Student: The target is an aminoglycoside phosphotransferase domain-containing protein from Kribbella capetownensis.

Target sequence: MTRERKGSVQSMRSSPVSRATLSLGSWCSEAWFSAALDGLVEAEGNVPVGGDALVHNDVRSDNLCFVGRRVVLVDWAQAIRGNPQQDLASALSTLPLEGGPDPFDVPPDGGPWAAHIAGQCARRAAHETQAPQWLRMVFQRIAVSCLNWASRSLDLPPWTGPHWSEIR

Starting minibinder: MSIFTVARLADDFKKENPEYQGNYDLRPLYDKAKGYFVVYVLDSRDEPVRAYRPNEERDRLVEIPI

Computed backbone of the complex, before any changes:
């Protein structure tokens, strides 16, 4: 999807289902979302997703193996050409859910990637209606975590929604 | 171990244990105080009444103290 300036966050503006999921039940007030949306959309549009490097595209703890001090990435079924920063951002998006560090404390300029991932996960939770509910819940948790990350990194209105662990 | 695996196990466990359907919520999360993933069984007041964790094989839940 390299041609789209419209990311997953912007489609929430124009999609009642995605917006309703974002605003109604799980994770943020309409007031917060309305105040933050323009900044999220701008940041997502600036995320540098393109490139020619090998990208694993599914970095998460299930796909990491530790052999002594070495880390081995497995399950390259989703691999693409692109920007390898995507793999770092993907890893950082799930680490707080798994006892890892706050991604705000790790790299500079994480806000665009946080907005990008939040949009993707919110869209998946809303639109993948055939996915099991537990998987949709995990995507909602990632989205909420990434919205908190984005709000701090981009100096948007402070996140006022729930902690990701409260998402059911 | 990942949040994906624990969330799936919690969902499977609730389906297999009808006593938890209805007035209980099974909430998977990483518990920083314990240092591992936990599935808490919460009552209608969101109070934890039971706790579980994945076994070593990561294919079922075993009960642990709250």
């Amino acid at each position: 999807m390299t041609r789209e300036r419209k990311g997953s966050v912007q489609s929430m503006r124009s999609s009642p289902v995605s917006r309703a999921t974002l605003s109604l039940g799980s994770w943020c007030s309409e007031a917060w979302f309305s105040a933050a949306l323009d900044g999220l959309v701008e940041a997502e549009g600036n995320v540098p997703v393109g490139g020619d490097a090998l990208v694993h595209n599914d970095v998460r703890s299930d796909n990491l193996c530790f052999v002594g001090r070495r880390v081995v990435l497995v399950d390259w079924a989703q691999a693409i050409r692109g920007n390898p920063q995507q793999d770092l951002a993907s890893a950082l998006s799930t680490l707080p859910l798994e006892g890892g560090p706050d991604p705000f404390d790790v790299p500079p300029d994480g806000g665009p990637w946080a907005a990008h991932i939040a949009g993707q996960c919110a869209r998946r939770a809303a639109h993948e209606t055939q996915a099991p509910q537990w998987l949709r819940m995990v995507f909602q948790r990632i989205a909420v975590s990434c919205l908190n990350w984005a709000s701090r990194s981009l100096d948007l209105p402070p996140w006022t929604g729930p902690h990701w662990s409260e998402i059911r | 171990m990942s949040i994906f695996t624990v969330a799936r196990l919690a969902d499977d466990f609730k389906k297999e244990n009808p006593e938890y359907q209805g007035n209980y919520d099974l909430r998977p999360l990483y518990d920083k105080a314990k240092g591992y993933f936990v599935v808490y069984v919460l009552d209608s007041r969101d109070e934890p009444v039971r706790a579980y964790r994945p076994n070593e094989e990561r294919d079922r839940l075993v009960e642990i103290p709250i």

Tutor: Every structure and outcome here is a computed prediction, not a measurement.

Student: If the binder's Lys15→Asp mutation were made, would binding suffer?

Tutor: No, it is predicted to hold steady. Neither residue keeps a contact with the target from this spot in the first helix. The starting design remains the baseline.

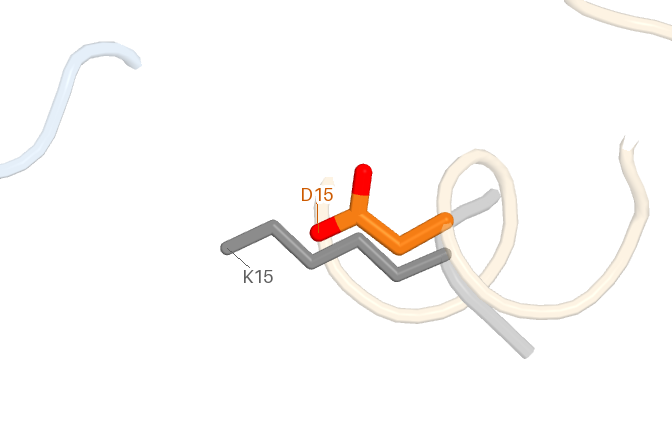
Lys15→Asp, with no target residue nearby; close-ups show old side chains in gray, new ones in orange and target residues in blue. Here and below, any dashes link polar atoms that lie close in one sampled model; some don't hold up in repeat predictions, and the text doesn't count them.

Student: Is the Pro28→Ala variant a poorer binder than the baseline?

Tutor: Yes, far poorer in the prediction. Pro28, in the first strand, rests against the target's Met137 and makes a backbone hydrogen bond to its Arg141. The alanine variant cannot be placed reliably, suggesting that the ring supplies both packing and a useful backbone shape.

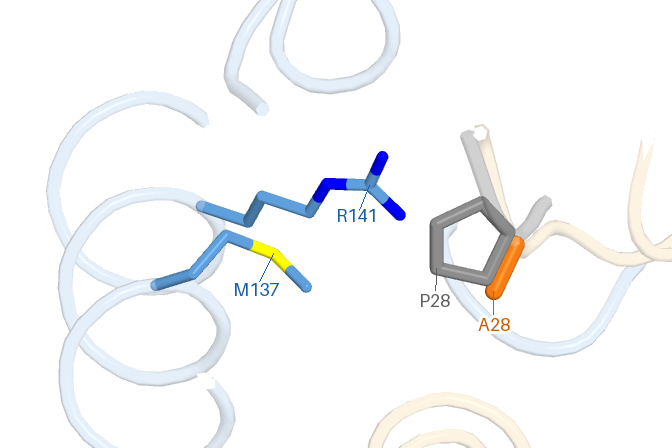
Pro28→Ala with the target's Met137 and Arg141.

Student: Does Arg8→Val make the binder stickier?

Tutor: No, it is modelled as less sticky. Arg8 lies against the target's Trp134 from the first helix, while the valine variant has no dependable pose. A short, branched side chain probably covers the ring less well.

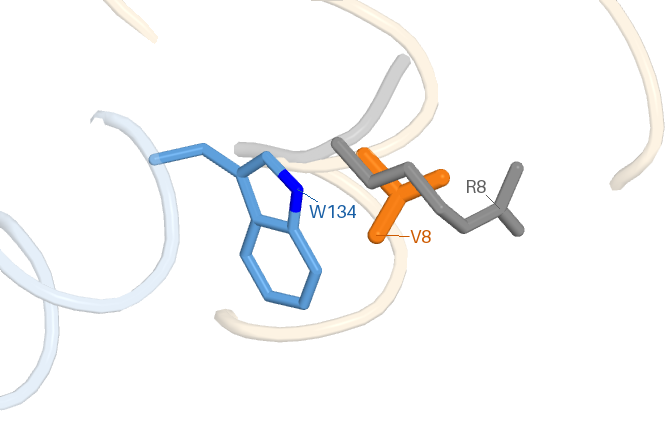
Arg8→Val with the target's Trp134.

Student: Would binding suffer with Phe13→Leu?

Tutor: No, predicted binding improves, and this becomes the baseline. Neither residue at this first-helix position has a lasting target contact, so the contacts don't explain the gain.

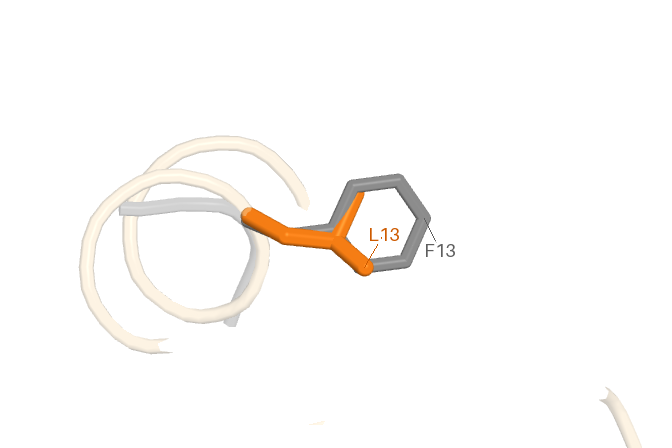
Phe13→Leu, with no target residue close enough to draw.

Student: Is Lys32→Thr a poorer binder?

Tutor: Yes, it is expected to be poorer. Lys32 reaches from a loop to the target's Gly99, and threonine loses that contact, perhaps because it is too short.

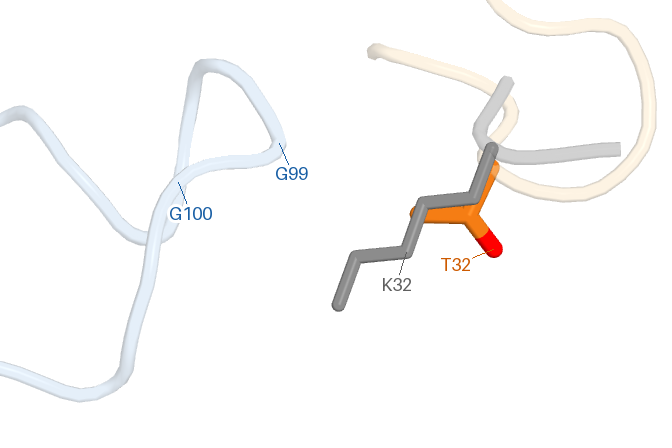
Lys32→Thr with the target's Gly99 and Gly100.

Student: Does Thr5→Asn make it stickier?

Tutor: Yes, stickier by prediction, so it joins Leu13 in the baseline. Thr5, in the first helix, hydrogen-bonds to the target's Asp62, which asparagine only grazes. That bond appears dispensable, though losing it doesn't explain the improvement.

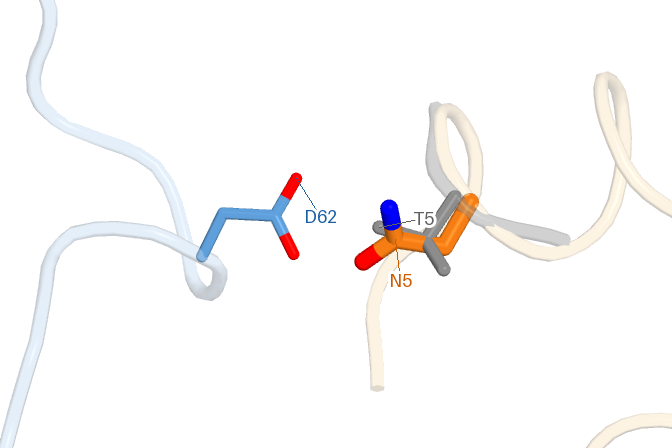
Thr5→Asn with the target's Asp62.

Student: If Arg27→Leu were made, would binding suffer?

Tutor: No, computed binding improves, and the mutation is carried forward. Arg27, in the first strand, puts a positive charge near the target's Arg168. Leucine packs against that arginine instead, plausibly replacing repulsion with a favorable contact.

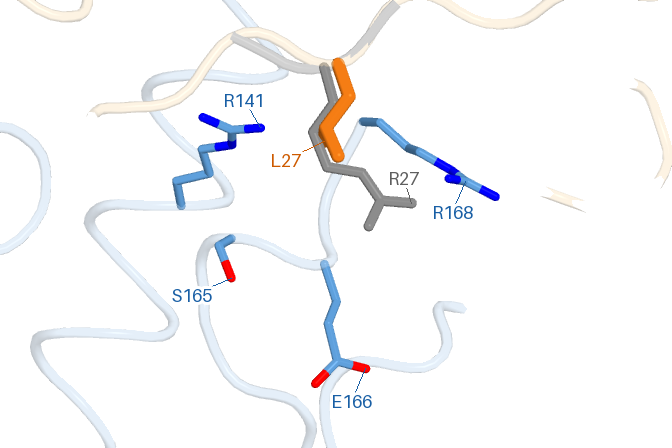
Arg27→Leu with the target's Arg141, Ser165, Glu166 and Arg168.

Student: Is the Ala7→Lys variant poorer than this baseline?

Tutor: Yes, it is predicted to be much poorer. Ala7 sits on the first helix against the target's Trp134, and with lysine no trustworthy pose emerges. There may be too little room for a long, charged side chain.

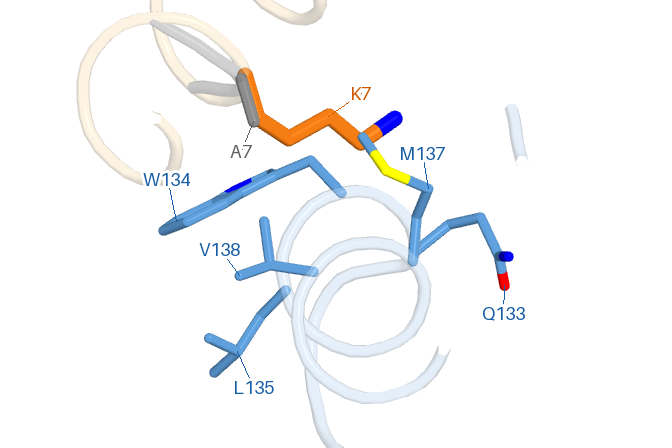
Ala7→Lys laid onto the earlier design's pose, with the target's Gln133, Trp134, Leu135, Met137 and Val138.

Student: Is the binder stickier with Ser2→Arg?

Tutor: No, far less sticky in the model. Ser2, just before the first helix, hydrogen-bonds to the target's Asp62. Arginine leans on the target's Ser61 and Asp62 without that bond, and the binder's Phe4 also picks up Asp62. Despite the opposite charges, a small hydrogen-bond donor seems to fit better.

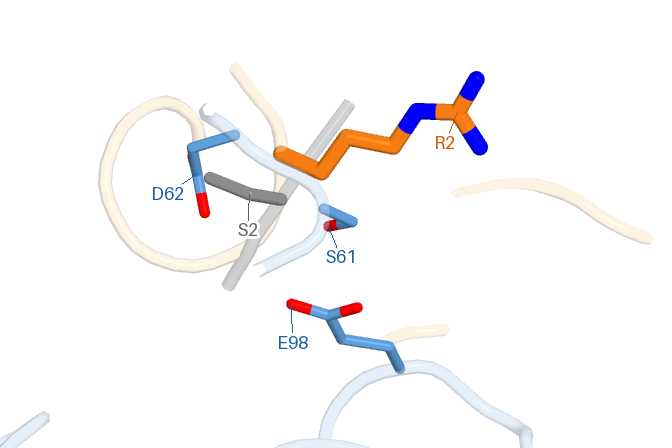
Ser2→Arg with the target's Ser61, Asp62 and Glu98.

Student: Would Ile66→Pro hurt binding?

Tutor: No, predicted binding is about the same, and the baseline stays. This is the binder's C-terminal residue, and neither version engages the target consistently.

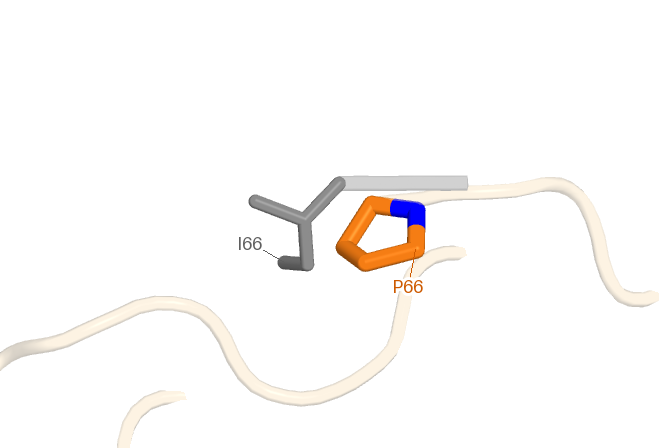
Ile66→Pro, with no target residue in drawing range.

Student: Does Leu42→Asp give a poorer binder?

Tutor: Yes, a far poorer one is predicted. Leu42, in the second strand, packs against the target's Arg168. Aspartate might seem a natural partner for arginine, but it holds no target contact. Hydrophobic packing probably matters here, and the new charge might also unsettle the binder's fold.

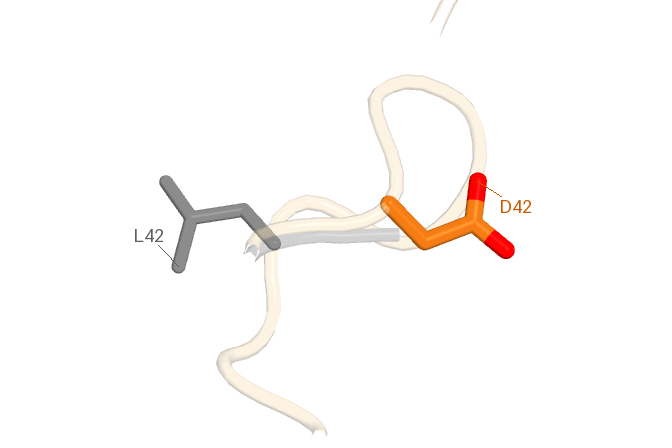
Leu42→Asp with the old binder laid onto the new pose and no target residue close enough to draw.

Student: Does Asp11→Glu make it stickier?

Tutor: No, about equally sticky as modelled, so Asp11 stays. Both side chains touch the target's Trp134 from the first helix. The longer glutamate adds a hydrogen bond to that residue's backbone, with no evident benefit.

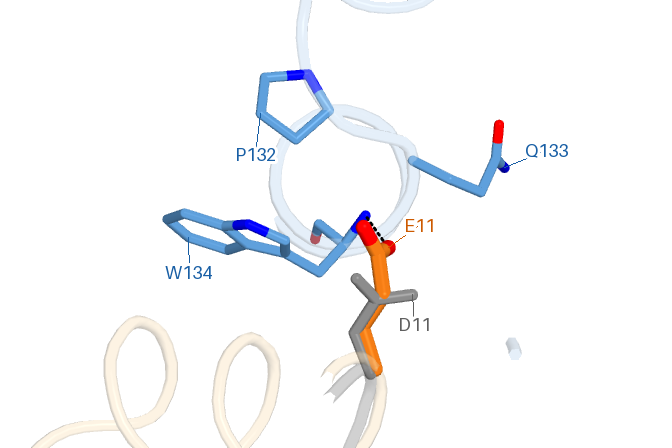
Asp11→Glu with the target's Pro132, Gln133 and Trp134.

Student: If Phe4→Trp were made, would binding suffer?

Tutor: No, it is expected to hold steady, leaving the baseline unchanged. Phe4, in the first helix, nestles among the target's Arg60, Trp134, Leu135 and Val138. Tryptophan trades Leu135 for the target's Thr94, while the binder's Ile3 gains a contact with Val138. The site seems to accept a larger ring without rewarding it.

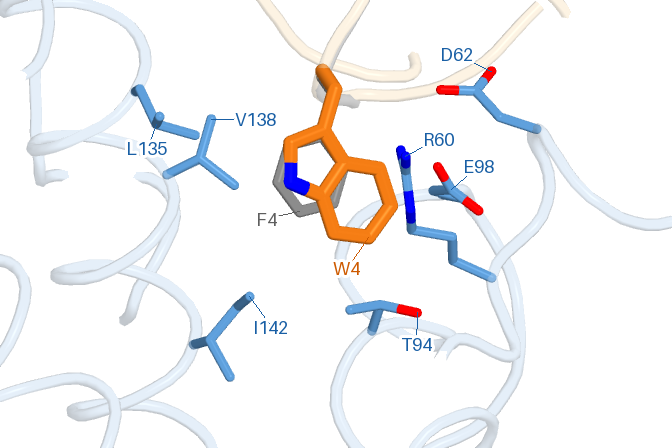
Phe4→Trp with the target's Arg60, Asp62, Thr94, Glu98, Leu135, Val138 and Ile142.

Student: Is the Ala7→Glu variant a poorer binder?

Tutor: Yes, far poorer by prediction. Alanine's snug contact with the target's Trp134 again gives way to an uncertain pose. Since both charges fare badly, the likely problem is bulk or burying a charge of either sign.

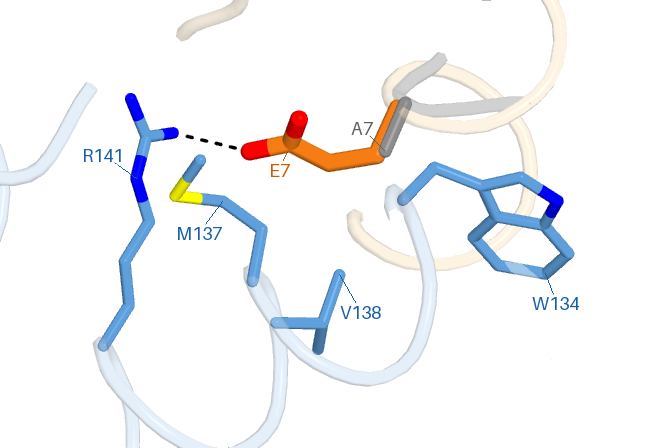
Ala7→Glu with the target's Trp134, Met137, Val138 and Arg141.

Student: Does Phe4→Tyr make it stickier?

Tutor: No, the model has it about equally sticky, so Phe4 stays. Tyrosine keeps phenylalanine's contacts with the target's Arg60, Trp134, Leu135 and Val138. As with tryptophan, the aromatic ring appears to be what counts.

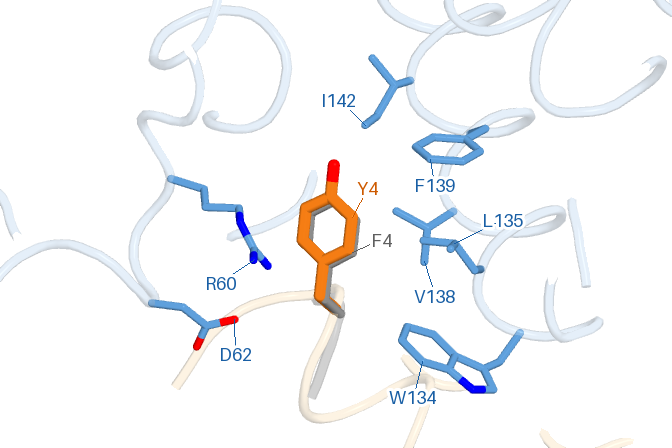
Phe4→Tyr with the target's Arg60, Asp62, Trp134, Leu135, Val138, Phe139 and Ile142.

Student: Would binding suffer with Ile3→Glu?

Tutor: Yes, it is predicted to suffer. Ile3, in the first helix, packs against the target's Leu97 and Glu98 and makes a backbone hydrogen bond to the latter. Glutamate still touches both, plus the target's Thr94, but loses the bond and brings its negative charge near Glu98, where repulsion is likely.

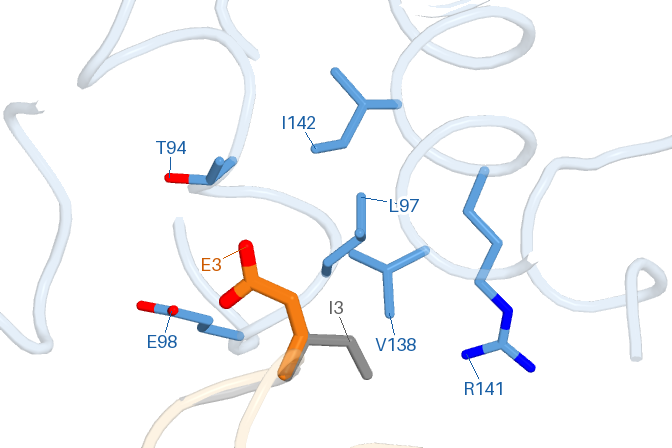
Ile3→Glu with the target's Thr94, Leu97, Glu98, Val138, Arg141 and Ile142.

Student: Which design is best overall?

Tutor: The one combining Phe13→Leu, Thr5→Asn and Arg27→Leu. It is predicted to bind far better than the start, with a confidently modelled interface.

Final sequence: MSIFNVARLADDLKKENPEYQGNYDLLPLYDKAKGYFVVYVLDSRDEPVRAYRPNEERDRLVEIPI

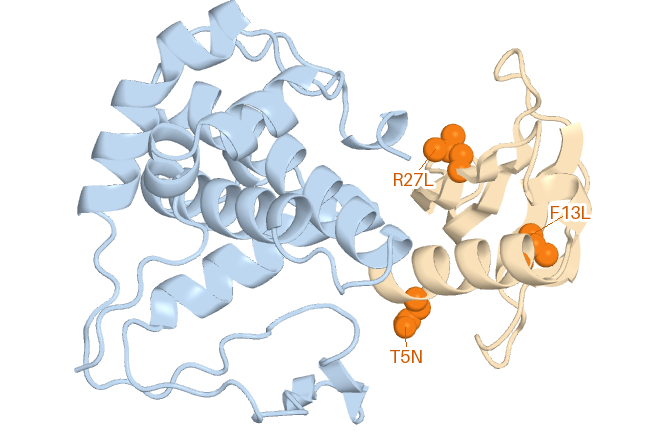
The final complex, with the target pale blue, the binder pale orange and the side chains changed from the start as orange spheres.

Student: What does this target want from a binder?

Tutor: Around the target's Trp134, the predictions favor an aromatic ring at binder position 4, a small alanine at 7 and a long arginine at 8, with either acidic residue at 11. Nearby, they favor serine at 2 to bond with the target's Asp62, and hydrophobic isoleucine at 3 against its Leu97 and Glu98.

They also favor the binder's Pro28 against the target's Met137 and Arg141, and its Lys32 reaching the target's Gly99. The binder's Tyr30 and Phe37 both pack on the target's Glu98, though neither is varied here. The target's Arg168 is best met by leucines at 27 and 42, alongside salt bridges from the binder's Asp25 and Asp46, also untested. Leu13 and Asn5 help for reasons the contacts leave open.

The predictions argue against long, charged side chains at 2 or 7, shorter replacements at 8 or 32, losing the proline at 28, aspartate at 42, and like charges facing the target's Glu98 or Arg168.